# Designing a minibinder against an Activator of Hsp90 ATPase homologue 1/2-like C-terminal domain-containing protein from Micrococcales

Target sequence: MTTNETRDITITRILNAPVQTLWNLWTDPAAVTQWWGPEDYTSPSARIDLREGGAYLFAMQAPAEQGGLVSYTGGSYAKIAPMERLEFTQNLTDAEGVLLPEEALPEGFSQNVYTIVEFRDVNGLTELTITEKGWTRSLMSVFSYAGMHQSLDKVAALLDQVRAA

Starting binder sequence: VNEFFRLFRRTNARYLARRFRDRDRDRDDILEFFAEVFKDVDDDSEDFRDERRDFLEEALELFDEE

All structures and effects described here came from computational prediction, and none was measured in a binding experiment.

## Step 1: R9L and Y15R

In the binder's first helix, Arg9 became leucine and Tyr15 became arginine. The starting design could not be placed reliably on the target, so neither residue had known partners.

The pair was predicted to diminish binding and was dropped. The variant's position was also uncertain, leaving no contacts to explain the result.

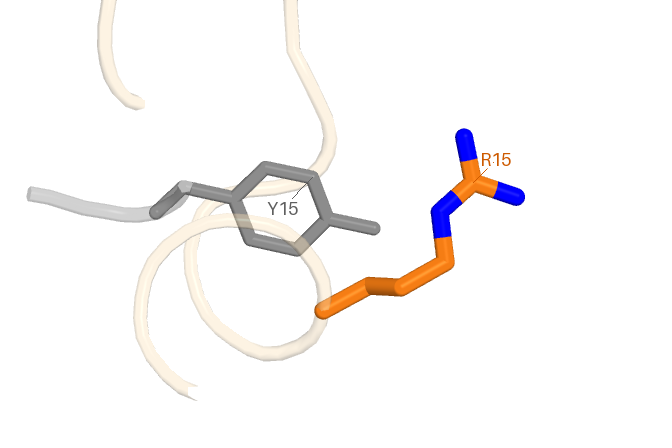
Y15R with the old binder laid onto the new pose and no target residue near enough to draw; close-ups show old side chains in gray, new ones in orange and target residues in blue. In every panel, a dashed line is a polar contact in that particular model; the text goes by what most predictions agree on, which may be fewer bonds.

## Step 2: N2R and R14Q

Asn2, in the binder's opening loop, became arginine, and Arg14, in the first helix, became glutamine. Neither had an established contact.

Moving a positive charge toward the N-terminus in this way was predicted to diminish binding. No dependable pose emerged, and the starting sequence was retained.

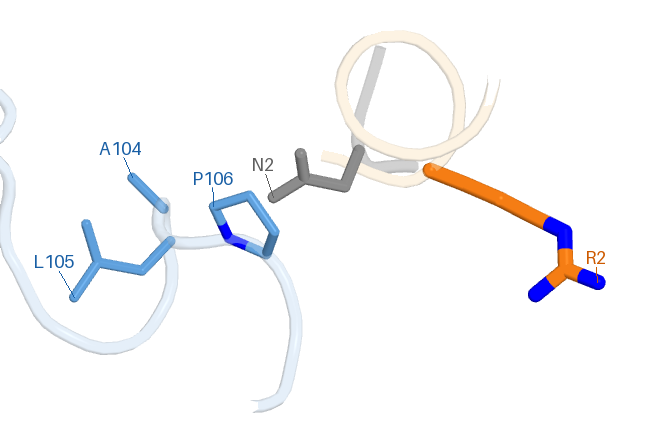
N2R with the target's Ala104, Leu105 and Pro106.

## Step 3: T11V and R14F

Two polar residues of the first helix, Thr11 and Arg14, still without known partners, became the hydrophobic valine and phenylalanine.

These changes, too, were predicted to diminish binding. The added nonpolar surface did not settle the binder on a site, and the start remained the best design so far.

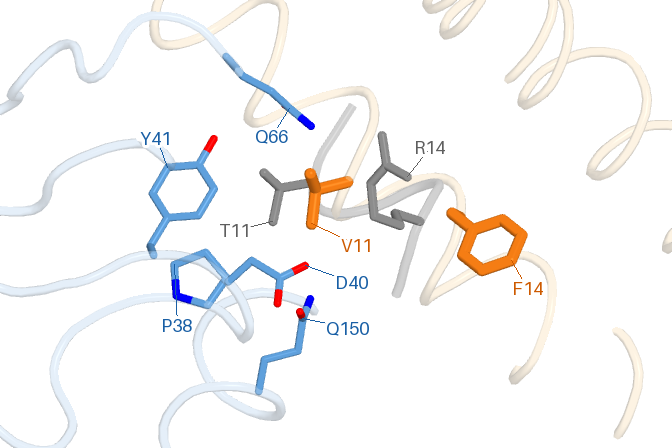
T11V and R14F with the target's Pro38, Asp40, Tyr41, Gln66 and Gln150.

## Step 4: V41L and F48A

Val41, in the loop after the binder's second helix, was lengthened to leucine, and Phe48, in the third helix, was cut back to alanine. Neither could yet be assigned a contact.

Together they were predicted to boost binding greatly, and both were carried forward. The binder now had a defined pose, with Leu41 against the target's Arg137, Ser138 and Leu139, while Ala48 made no consistent contact. Leucine's extra reach may have anchored the loop, or losing the ring at 48 may have let the helices settle differently. The two effects could not be separated.

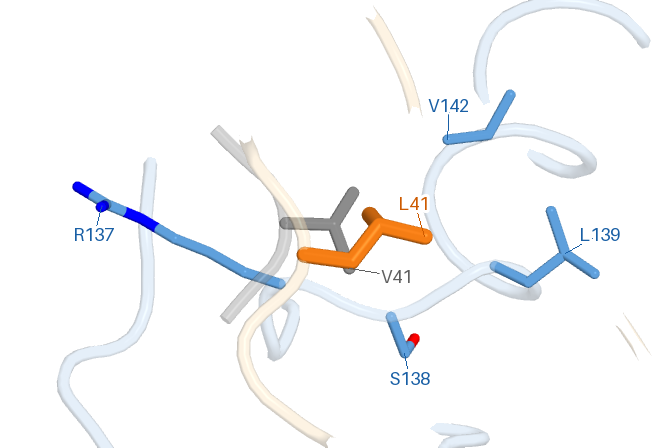
V41L with the target's Arg137, Ser138, Leu139 and Val142.

## Step 5: F5W and S45E

Phe5, in the first helix, became tryptophan, and Ser45, in a loop, became glutamate. Phe5 had rested on the target's Pro106, Met140 and Phe143, whereas Ser45 had no lasting partner.

The changes were predicted to diminish binding sharply and were discarded. The reliable pose vanished. Tryptophan may have been too bulky for this hydrophobic patch, although another negative charge on an already acidic loop could also have contributed.

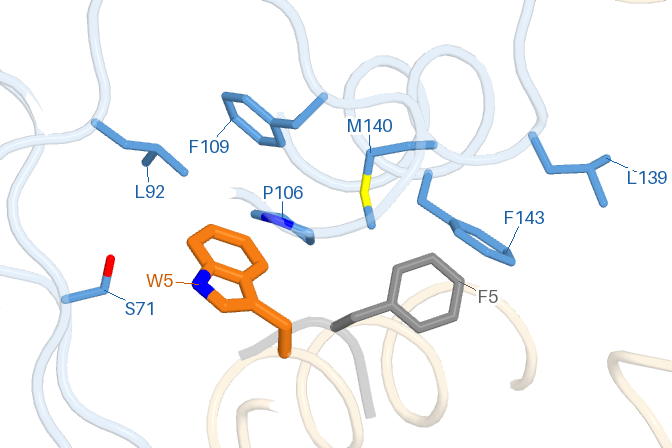
F5W with target residues including Pro106, Phe109, Met140 and Phe143.

## Step 6: F8W and F55G

Phe8, in the first helix, became tryptophan, and Phe55, in the third, became glycine. Phe8 had packed against the target's Pro38, Met140 and Phe143, and Phe55 against its Leu139 and Phe143.

This combination was predicted to diminish binding severely and was rejected. Trp8 kept the old partners, added the target's Tyr41, Phe109 and Ser144, and formed a backbone hydrogen bond with Tyr41. However, Gly55 only grazed Leu139, the pose shifted, and the binder's Asn2 lost its hydrogen bond to the target's Ala104 backbone. Glycine removes packing surface and tends to destabilize helices, which may have outweighed anything the larger ring offered.

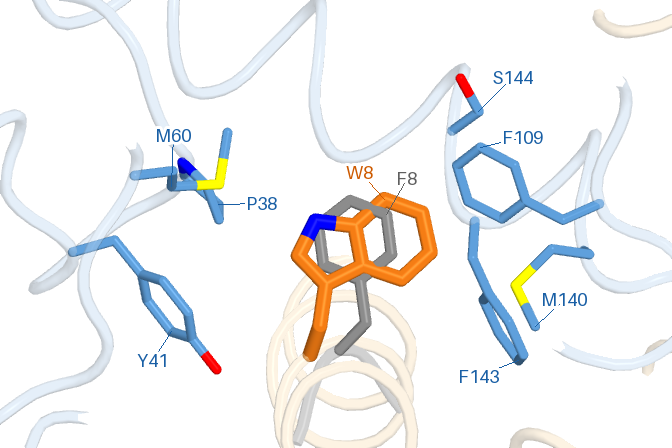
F8W with target residues including Pro38, Tyr41, Phe109, Met140, Phe143 and Ser144.

## Step 7: F5M and N12T

In the first helix, Phe5 became methionine and Asn12 became threonine. Phe5 had lain on the target's Pro106, Met140 and Phe143, while Asn12 had touched its Phe143 and hydrogen-bonded to its Gln150.

The substitutions were predicted to boost binding, giving a new best design so far. Met5 kept the same partners. Thr12 gave up the hydrogen bond but packed against both Phe143 and Ala146. The binder's Phe8 also reached the target's Met60, and its Arg10 reached Gln66. A flexible methionine and threonine's methyl group may have fitted this nonpolar surface more closely, though neither was tested alone.

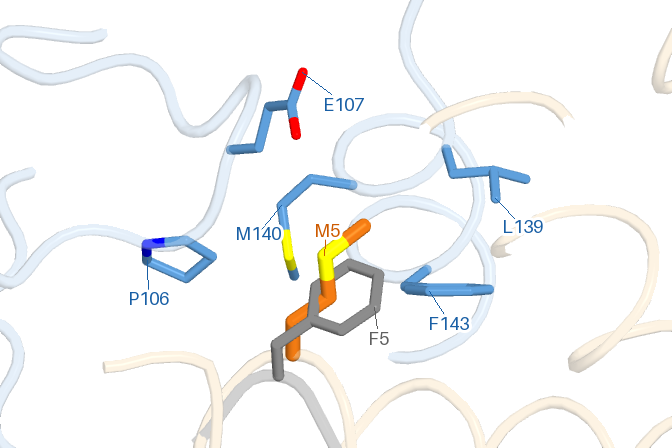
F5M with the target's Pro106, Glu107, Leu139, Met140 and Phe143.

## Step 8: D42N and R52F

The binder's loop residue Asp42 became asparagine, and Arg52, in the third helix, became phenylalanine. Asp42 had packed against the target's Arg137, their backbones joined by a hydrogen bond, and Arg52 had just brushed the target's Leu139.

The pair was predicted to diminish binding and was not kept. Asn42 preserved the backbone bond and also touched the target's Thr3, and Phe52 packed on Leu139, but the binder's Val37 lost the target's Val142. That loss, or the removal of a negative charge beside Arg137, may have cost more than the new packing returned.

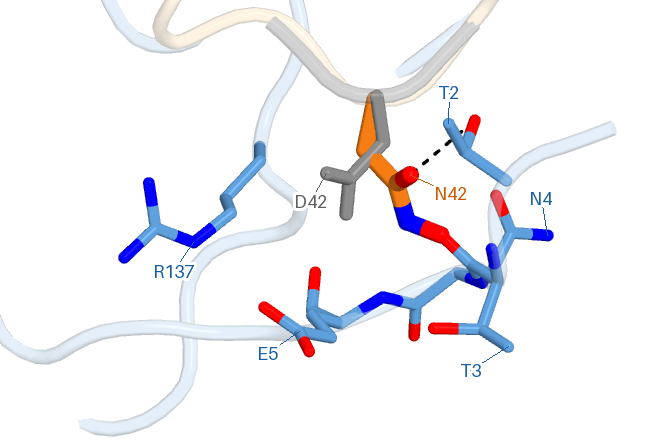
D42N with the target's Arg137 and its residues Thr2 through Glu5.

## Step 9: Y15F and L41A

Tyr15, which had lain against the target's Gln150, lost its hydroxyl to become phenylalanine. Leu41, which had rested on the target's Ser138 and Leu139, was shortened to alanine.

Predicted binding was greatly diminished, so both were reverted. Phe15 spread across the target's Ala146, His149 and Gln150, but Ala41 made only glancing contact with Arg137, and the binder's Asp42 stopped packing on that arginine. Alanine was probably too short to hold the loop in place, although the missing hydroxyl may also have mattered.

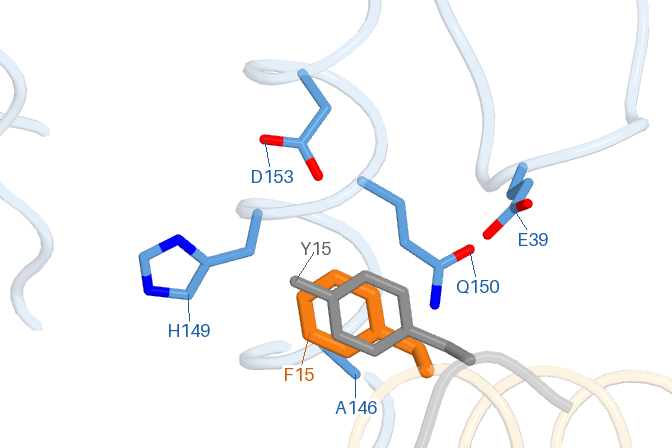
Y15F with the target's Glu39, Ala146, His149, Gln150 and Asp153.

## Step 10: T12A and R14Y

In the first helix, Thr12 became alanine and Arg14 became tyrosine. Thr12 had touched the target's Phe143 and Ala146, and Arg14 had formed a salt bridge with its Asp40.

The model predicted diminished binding, and the best design so far stood. Ala12 retained Phe143 but not Ala146, while Tyr14 lay against the target's Glu39 with no salt bridge. The binder's Leu7 and Phe8 gained packing, apparently too little to compensate. An acidic target loop probably suits arginine better than a neutral ring.

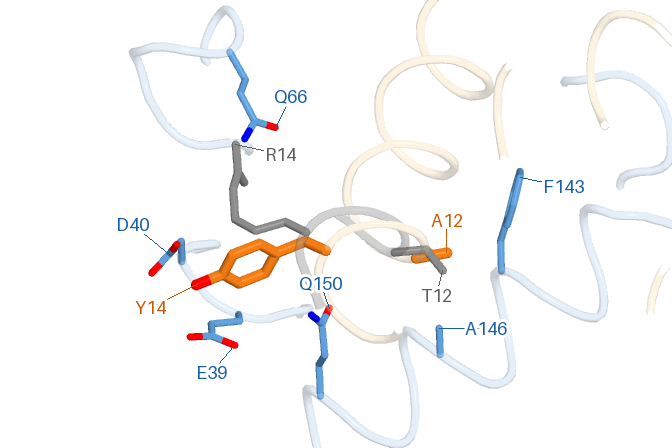
T12A and R14Y with the target's Glu39, Asp40, Gln66, Phe143, Ala146 and Gln150.

## Step 11: V1W and F8I

The binder's Val1, which had no stable contact, became tryptophan. Phe8, which had sat against the target's Met60, Met140 and Phe143, became isoleucine.

This variant was predicted to diminish binding and was set aside. Trp1 packed on the target's Leu92, Leu100, Ala104 and Pro106 and hydrogen-bonded to the Ala104 backbone. Ile8 touched the target's Tyr41 and Phe143 but lost both methionines, and the binder's Thr12 slipped off Ala146. New contacts at the chain's end seemingly could not make up for a poorer fit at the center.

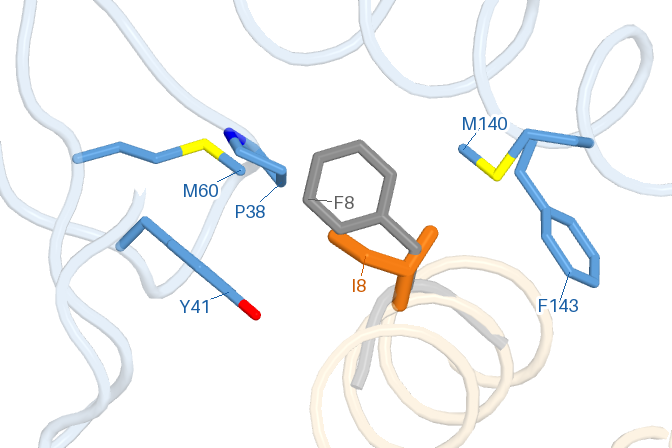
F8I with the target's Pro38, Tyr41, Met60, Met140 and Phe143.

## Step 12: N2Q and L41R

Asn2, then only lightly touching the target's Pro106, was lengthened to glutamine. Leu41, packed against the target's Ser138 and Leu139, became arginine.

The two changes were predicted to diminish binding markedly, and neither was kept. Gln2 found no regular partner, and Arg41 traded leucine's packing for a hydrogen bond to the backbone of the target's Arg137. The binder's Phe4, Leu7 and Phe8 lost the target's Leu92, Leu69 and Met60, respectively. Read alongside the valine and alanine variants, this suggested that position 41 needed both reach and hydrophobicity.

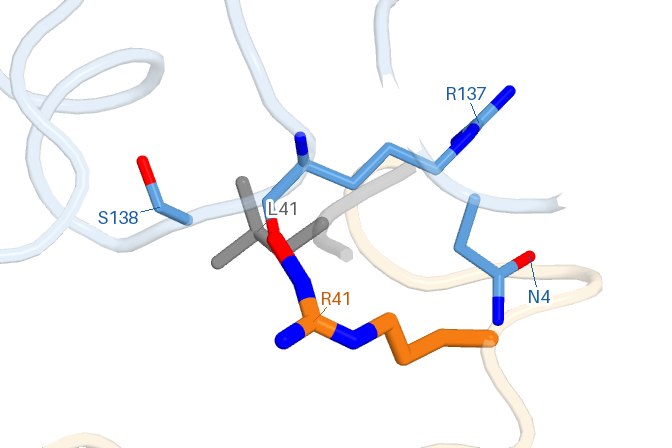
L41R with the target's Asn4, Arg137 and Ser138, the old binder laid onto the new pose.

## Step 13: T11S and D47E

Thr11, which had touched the target's Pro38 and Tyr41, became serine. Asp47, in the third helix and without a persistent contact, became glutamate.

These conservative changes were predicted to boost binding, and both joined the best design so far. Ser11 kept only Pro38, Glu47 came near the like-charged Glu107 of the target, and the binder's Leu7 gained the target's Ala62. The contacts did not readily explain the gain. Serine may have let the first helix sit closer, or glutamate, a better helix former than aspartate, may have steadied the third.

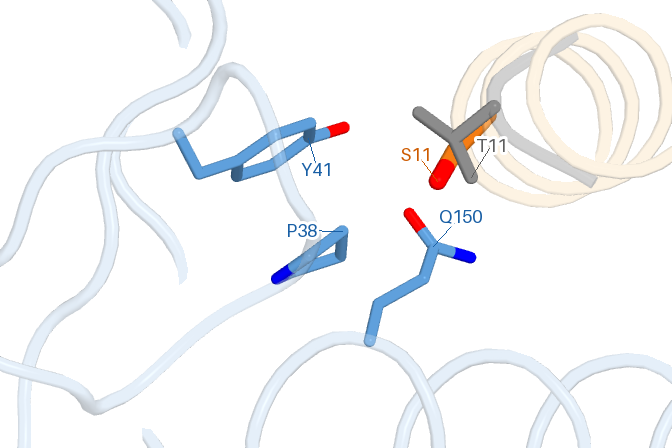
T11S with the target's Pro38, Tyr41 and Gln150.

## Step 14: E3P and F4Y

At the start of the first helix, Glu3 became proline and Phe4 became tyrosine. Glu3 had touched the target's Leu69, and Phe4 had nestled among its Leu69, Ser71, Leu92, Leu100 and Pro106.

Binding was predicted to be essentially unchanged, and the changes were not adopted. Tyr4 kept all of phenylalanine's partners, while Pro3 only skimmed Leu69. The binder's Leu41 gained the target's Arg137, but its Met5 lost Glu107 and Phe143. The pocket appeared to accept either ring, and proline is often tolerated in a helix's first turn.

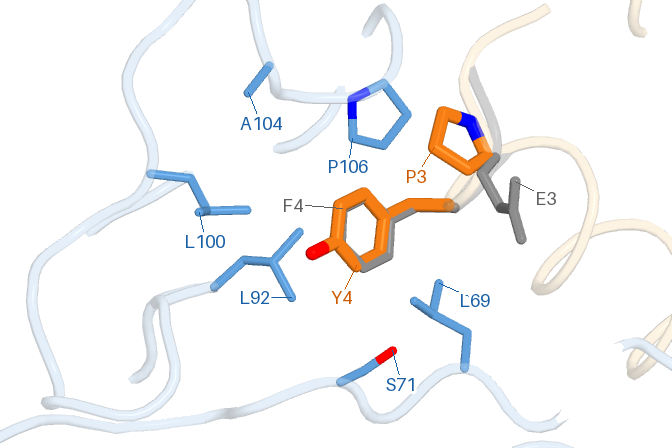
E3P and F4Y with the target's Leu69, Ser71, Leu92, Leu100, Ala104 and Pro106.

## Step 15: N2H and R6K

Asn2 became histidine, and Arg6, in the first helix, became lysine. By now Asn2 packed on the target's Pro106 and hydrogen-bonded to the backbone of its Ala104 and Leu105, whereas Arg6 had only a marginal contact with its Gln66.

The changes were predicted to diminish binding and were dropped. His2 lay against the same stretch of loop without the hydrogen bonds, and Lys6 had no steady partner. Asparagine's short amide probably matched the exposed backbone better than the ring did.

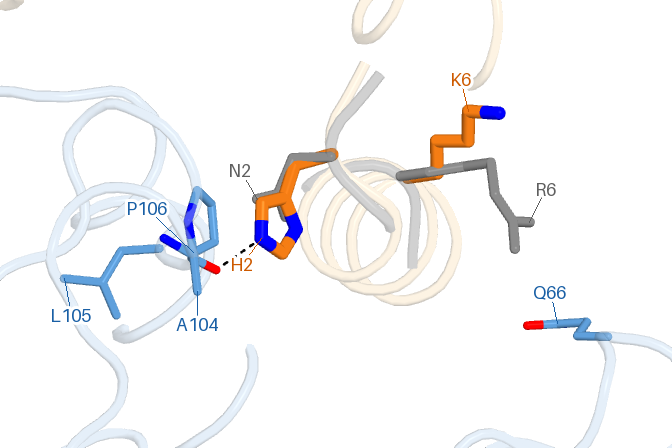
N2H and R6K with the target's Gln66, Ala104, Leu105 and Pro106.

## Step 16: Y15L and E51D

Tyr15, still against the target's Gln150, became leucine. Glu51, in the third helix at the fringe of the target's Glu107 and Leu139, became aspartate.

A steep drop was predicted, with binding so diminished that both were rejected. Leu15 packed on Ala146 and Gln150, Asp51 remained in faint contact with Leu139, and the binder's Ser11 gained a hydrogen bond to Gln150. These contacts did not account for so large a loss. Tyrosine's polar ring may have suited this edge of the site, or aspartate may have weakened the third helix.

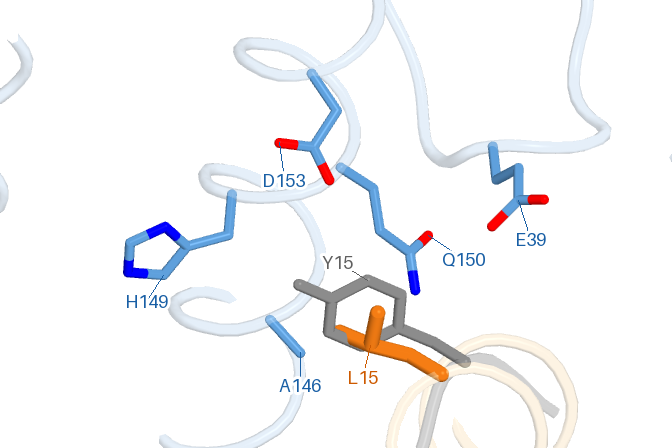
Y15L with the target's Glu39, Ala146, His149, Gln150 and Asp153.

## The final design

The best design overall came from step 13 and carried F5M, T11S, N12T, V41L, D47E and F48A. It had a confidently modelled interface and was predicted to bind far better than the start.

Final binder sequence: VNEFMRLFRRSTARYLARRFRDRDRDRDDILEFFAEVFKDLDDDSEEARDERRDFLEEALELFDEE

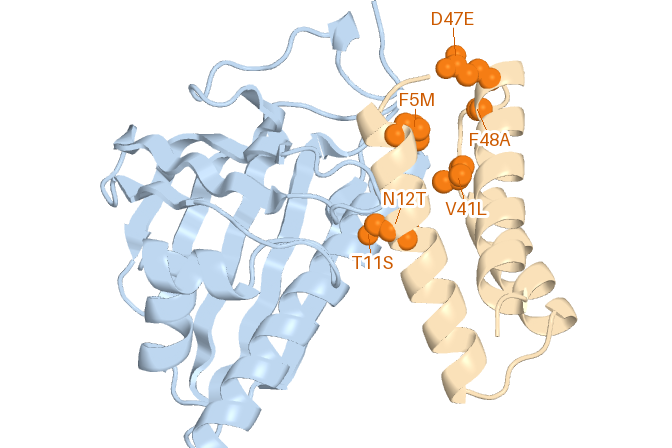
The final complex, with the target in pale blue, the binder in pale orange and side chains that differ from the start as orange spheres.

## What this target wants from a binder

The predictions favored hydrophobic cover for the target's Leu139, Met140 and Phe143, supplied by the binder's flexible Met5, aromatic Phe8 and Phe55, and Leu41, with Thr12 extending it to Ala146. Binder position 4 suited phenylalanine or tyrosine in the pocket lined by the target's Leu69, Leu92, Leu100 and Pro106.

Around this core, the favored design used polar side chains. The binder's Asn2 bonded to the target's backbone at Ala104 and Leu105, its small Ser11 sat by Pro38, and its Tyr15 lay on Gln150. Its Arg14 and Arg18 paired with the target's Asp40 and Glu39. On the other flank, the binder's Asp40 formed salt bridges with the target's Arg7 and Arg137, and its Asp42 held Arg137 through the backbone.

The predictions argued against tryptophan at binder position 5, tryptophan or isoleucine at 8, alanine or arginine at 41, glycine at 55, and replacing Asn2, Arg14 or Tyr15. Every change was made in a pair, so each of these preferences is an inference. Extra contacts often accompanied weaker predicted binding, and the favored designs were those that kept both the hydrophobic core and its polar rim in place.